The target is a DUF2171 domain-containing protein from Sphingomonadaceae.

Target sequence: MSDDGQTSWPTESGFVRKGMTVIDAEGAVLGVVDRVDGQEVLLAEAGHPFITVSEIDGIDGERILLAPRGDATFGLGAEP

Starting nanobody binder, numbered sequentially along the chain: QVQLQESGGGLVQAGGSLRLSCAVSGSIFRIVITDWYRQAPGKQRELVASLNSYGYTNYADSVKGRFTITRDNAKNTVYLQMNSLKPEDTAVYYCHADILLRSNPGRVHQYWGQGTQVTVSS

All the structures and binding outcomes described here are computed predictions, not measurements.

The first variant is S50->N, in the binder's CDR2, where the small serine rests against the target's E62. The swap is expected to reduce affinity sharply, so the starting design remains the reference against which variants are compared. No reliable bound arrangement emerges, which leaves no new contacts to inspect. Asparagine is polar like serine but larger, so a shortage of room is a plausible cause.

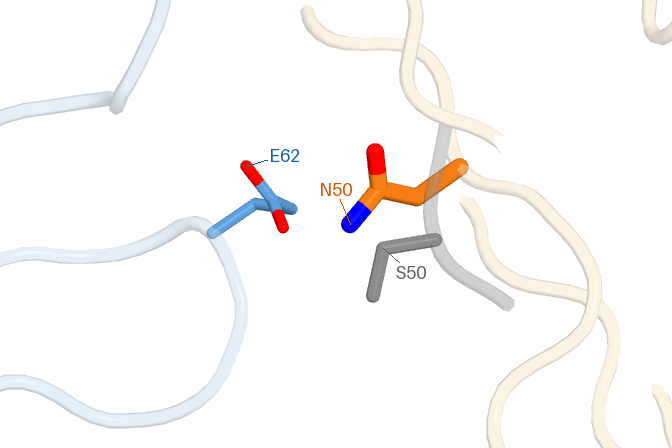
S50->N beside the target's E62, with the old side chain in gray, the new one in orange and target residues in blue. These views use one predicted model apiece and draw its polar contacts as dashes; the discussion ignores those that don't recur across predictions.

D98->W changes a CDR3 aspartate that lies against the target's R63 and forms a salt bridge with it. This variant is predicted to bind far more weakly, and its position on the target becomes uncertain. Tryptophan can stack with arginine, but here it removes a complementary charge and adds a bulky ring system, either of which could disrupt the fit.

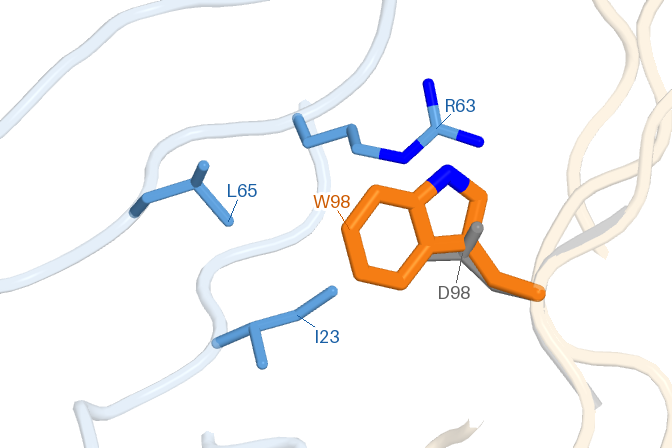
D98->W overlaid on the reference pose, with the target's I23, R63 and L65.

In CDR1, I33->Y replaces an isoleucine that touches the target's T21 and R63. A large drop in affinity is expected, and the variant has no well-defined placement. Isoleucine offers a compact nonpolar surface, and the longer, flat tyrosine probably cannot occupy the same space without pushing its neighbours aside.

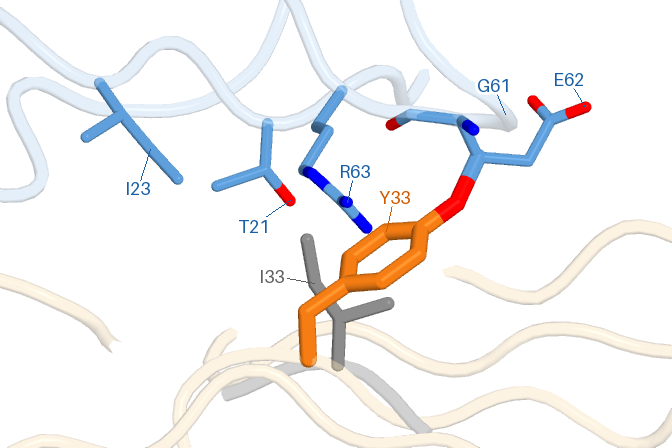
I33->Y among the target's T21, I23, G61, E62 and R63.

Y56->R alters a CDR2 tyrosine that lies over the target's K18 and G19. The arginine version is predicted to bind much more weakly, with no dependable model of the complex. Glycine has no side chain, so it leaves backbone exposed for a flat ring to cover. A flexible arginine may cover it poorly, and it would also bring positive charge close to the target's K18.

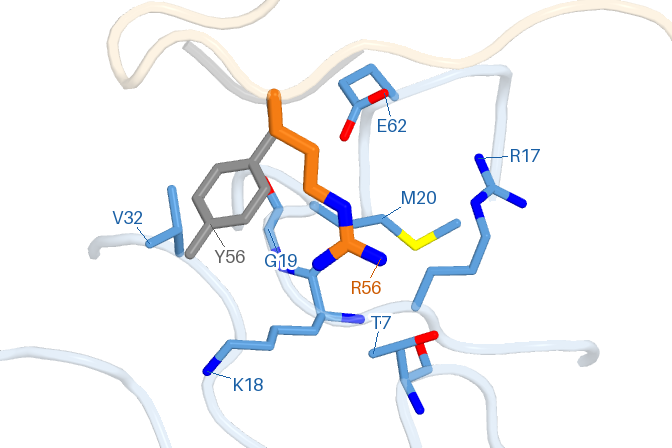
Y56->R superimposed on the reference pose, near target residues including R17, K18 and G19.

R102->P falls in CDR3, at an arginine that makes no consistent contact with the target. Predicted affinity is essentially unchanged, and the swap is not kept. The proline does not engage the target either. Since removing a charge and restricting the backbone make so little difference, this side chain appears to contribute little to the interface.

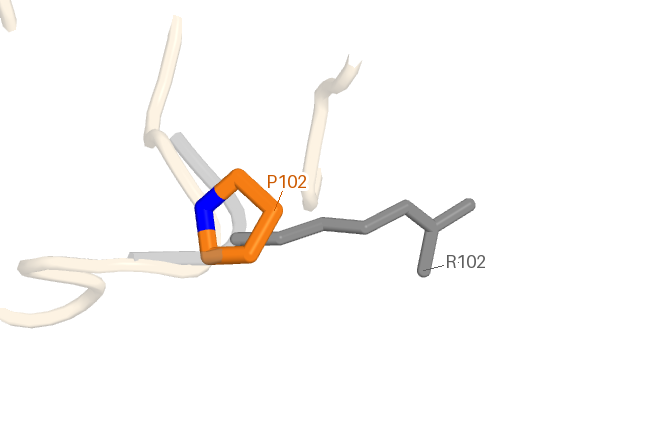
R102->P, with no target residue close enough to be drawn.

Y54->W exchanges one aromatic residue for another in CDR2, where the tyrosine touches the target's V32 and hydrogen-bonds to its E45. The swap is expected to enhance affinity greatly, and this variant becomes the reference. Tryptophan keeps both interactions and also reaches the target's T21, V29 and G31. Its broader ring system probably suits this patch because it can span the exposed glycine backbone and the small side chains around it, shielding more surface from water.

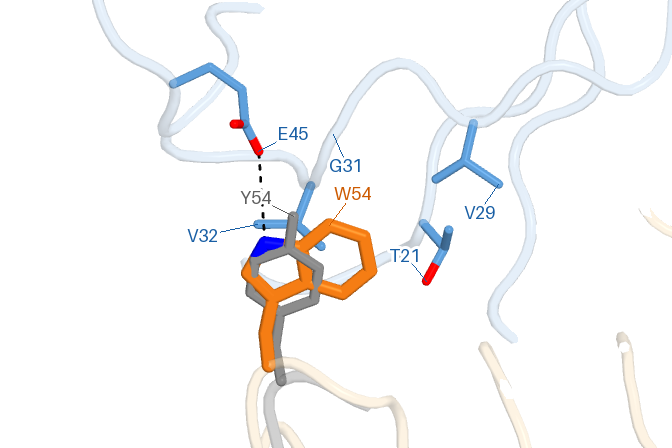
Y54->W with the target's T21, V29, G31, V32 and E45.

With W54 in place, I33->W returns to the CDR1 isoleucine that meets the target's T21 and R63. Binding is predicted to be far weaker than for the reference, and no convincing complex forms. Tyrosine fared similarly here, which suggests a space too confined for large aromatic rings. The value of added bulk evidently depends on where it goes.

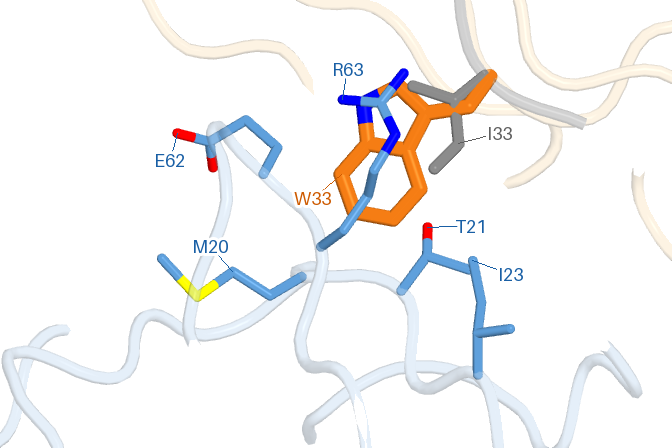
I33->W laid onto the reference pose, with the target's M20, T21, I23, E62 and R63.

W54->N puts a small amide in place of the binder's tryptophan, which covers the target's T21, V29, G31 and V32 and hydrogen-bonds to E45. This is expected to reduce affinity steeply, and it leaves the binding mode unresolved. Asparagine can donate a hydrogen bond, but it is short and polar, so the likely problem is that it leaves most of this patch uncovered.

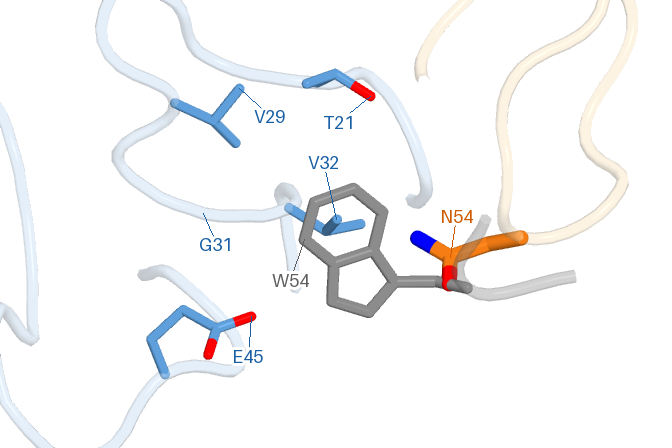
W54->N alongside the target's T21, V29, G31, V32 and E45.

Y56->I tests a branched aliphatic side chain where the binder's tyrosine meets the target's K18 and G19. Much weaker binding is predicted, again without a trustworthy pose. Isoleucine adds no charge, so repulsion cannot be the general explanation at this position. Both it and arginine lack the aromatic ring, which points to the shape of tyrosine as the important feature.

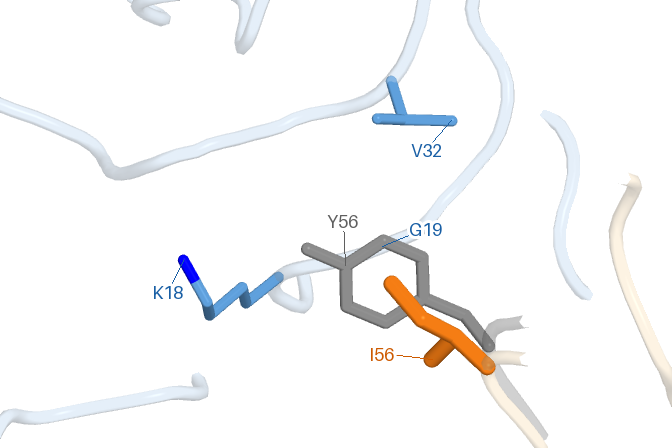
Y56->I overlaid on the reference pose, with the target's K18, G19 and V32.

S50->K places a positive charge at the binder serine that touches the target's E62. The swap is expected to reduce affinity severely, and the nanobody cannot be placed with any certainty. Lysine and glutamate could pair in principle, but only if there is space for the long side chain. Together with the asparagine result, this suggests that position 50 needs to stay small.

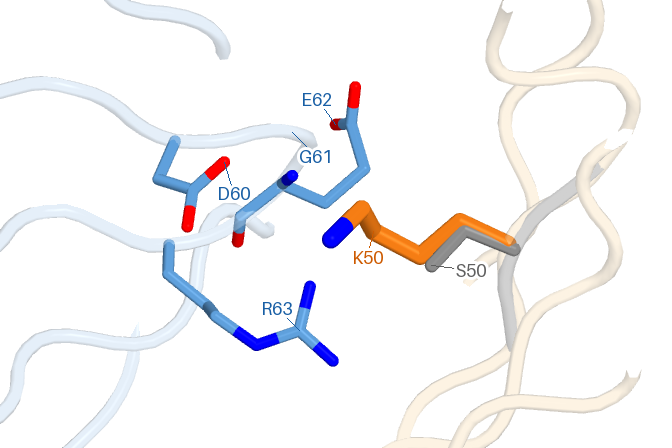
S50->K superimposed on the reference pose, with the target's D60, G61, E62 and R63.

N58->Y changes a CDR2 asparagine that, in the current reference, both touches and hydrogen-bonds to the target's E62. The variant is predicted to bind more tightly and becomes the new reference, carrying W54 and Y58 together. Tyrosine stays against E62, although the hydrogen bond is gone. A ring lying along the glutamate side chain may be worth more than a polar contact that competes with water, but the contacts alone do not establish this.

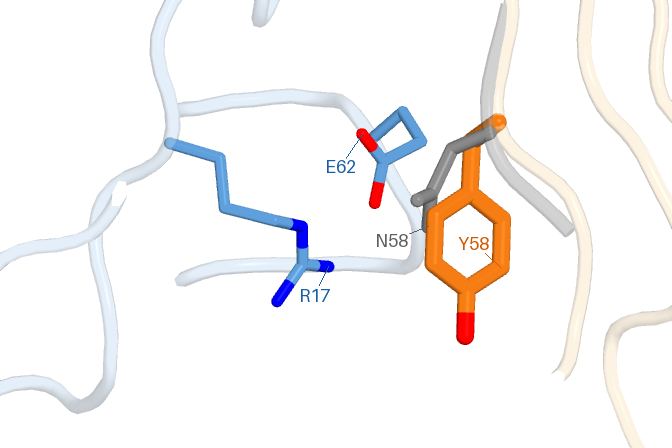
N58->Y next to the target's R17 and E62.

D35->A trims a CDR1 aspartate that forms a salt bridge with the target's R63. Lower affinity is expected, so the aspartate stays. The alanine has no lasting contact with the target, and the lost charge pair is the simplest explanation. The penalty is smaller than for D98->W, perhaps because alanine adds no bulk and the binder's D98 remains available to R63.

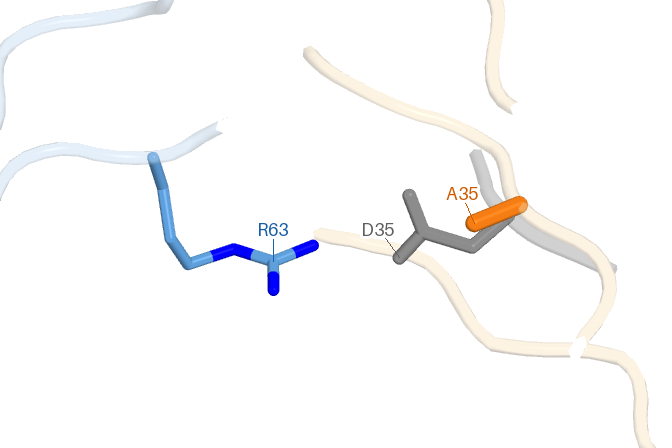
D35->A with the target's R63.

Y58->E introduces an acid where the binder's tyrosine rests on the target's E62. This variant is predicted to bind far more weakly. The glutamate gains a salt bridge to the target's R17 and a backbone hydrogen bond with E62, but it also sits against that residue's negative charge. Elsewhere, the binder's framework residue L47 loses the contact it has with the target's G61 in the reference. Repulsion, loss of the ring and this shift probably outweigh the new bonds.

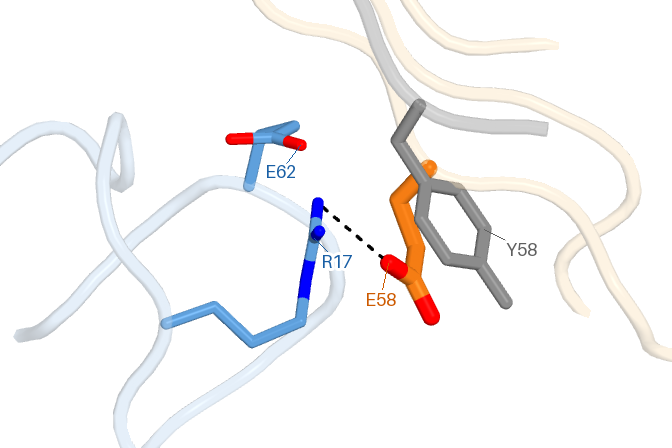
Y58->E with the target's R17 and E62.

D98->H revisits the CDR3 aspartate that is salt-bridged to the target's R63. The predicted result is a large loss of affinity. Histidine still touches R63 but forms no salt bridge. The binder's H96 also loses its hydrogen bond to R63, and its L47 comes away from the target's G61. Since tryptophan fared badly here too, the aspartate probably matters both for its charge and for holding R63 where other binder residues can reach it.

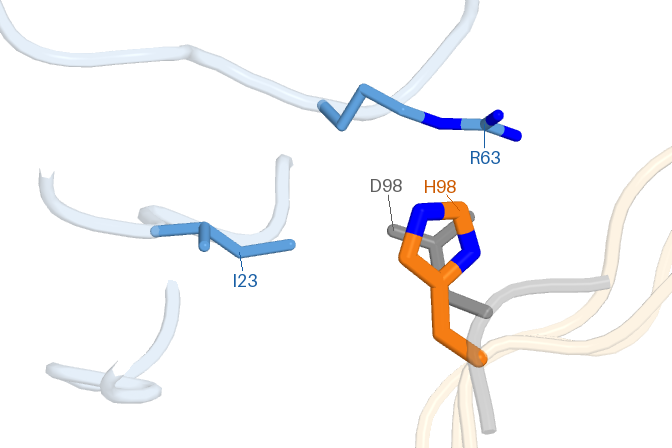
D98->H near the target's I23 and R63.

W54->L substitutes leucine for the binder tryptophan that spans the target's T21, V29, G31 and V32. The swap is expected to reduce affinity by a wide margin. Leucine reaches only V32, and farther away the binder's H96 loses its hydrogen bond to the target's R63 while D98 no longer fits as snugly against it. Hydrophobicity alone seems insufficient. Tryptophan outperforms tyrosine, leucine and asparagine, consistent with a need for a broad, flat surface that may also steady the rest of the interface.

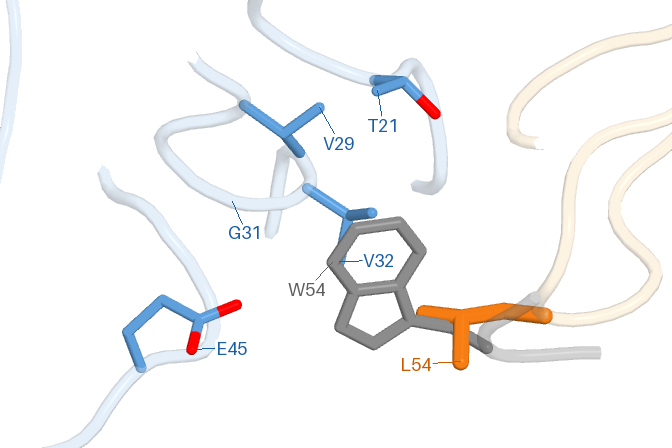
W54->L with the target's T21, V29, G31, V32 and E45.

Y58->I replaces the binder's ring beside the target's E62 with a branched, nonpolar side chain. Binding is predicted to weaken greatly. Isoleucine touches both E62 and the target's R17, yet the contact between the binder's L47 and the target's G61 disappears, as it does with glutamate. Charge repulsion cannot account for this case, so tyrosine's shape may be what seats this edge of the nanobody well.

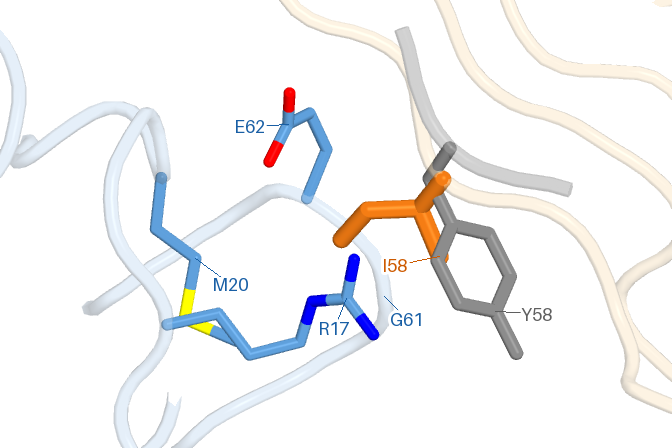
Y58->I among the target's R17, M20, G61 and E62.

R107->L changes a CDR3 arginine that lies along the target's E26 and hydrogen-bonds to its backbone. The leucine variant is predicted to bind more weakly and is not kept. It touches the target's E26, G27 and A28, but the hydrogen bond is lost. That bond, and perhaps a general attraction between arginine and this acidic loop, appears to be worth more than the wider nonpolar contact.

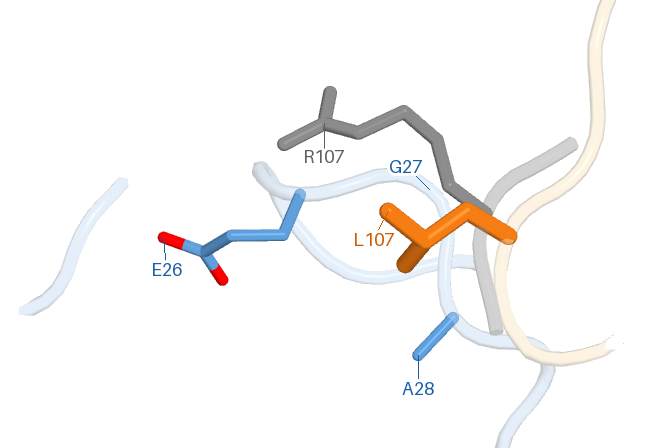
R107->L beside the target's E26, G27 and A28.

The best design overall carries Y54->W + N58->Y. It has a confidently modelled interface and is predicted to bind far more tightly than the starting nanobody.

Final sequence: QVQLQESGGGLVQAGGSLRLSCAVSGSIFRIVITDWYRQAPGKQRELVASLNSWGYTYYADSVKGRFTITRDNAKNTVYLQMNSLKPEDTAVYYCHADILLRSNPGRVHQYWGQGTQVTVSS

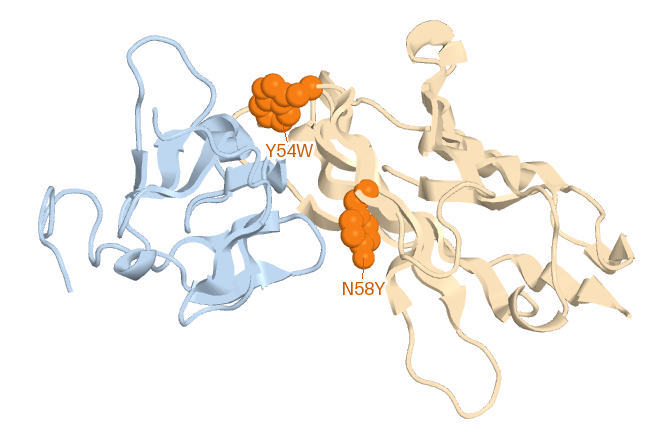
The whole final complex, with the target in pale blue, the binder in pale orange and the side chains that differ from the start as orange spheres.

For this target, the predictions favor a binder with aromatic side chains at three CDR2 positions. Tryptophan at 54 brings the largest predicted gain and covers the target's T21, V29, G31 and V32. Its hydrogen bond to E45 is absent from the final model, so coverage seems to be the main benefit. Tyrosine is preferred at 56, over the target's K18 and G19, and at 58, against its E62. The aliphatic, charged or small polar alternatives tried at these positions all fare worse.

Around the target's R63, the predictions favor keeping the binder's acidic D98 and D35, supported by a hydrogen bond from H96. Nearby, they favor compact residues, with isoleucine at binder position 33 and serine at 50. At 107, arginine is preferred to leucine for holding the target's E26 loop, while 102 tolerates proline without benefit. The binder's N52 hydrogen-bonds to the target's G19 and T21, its V108 pairs backbone to backbone with G27, and its V32 and L47 touch V29 and G61 respectively, but none of these was varied, so their importance is untested.

The changes to avoid, according to the predictions, are adding bulk at binder positions 33 and 50, removing the acids that meet the target's R63, and giving up the rings at 54, 56 and 58, even for a side chain that makes new contacts of its own.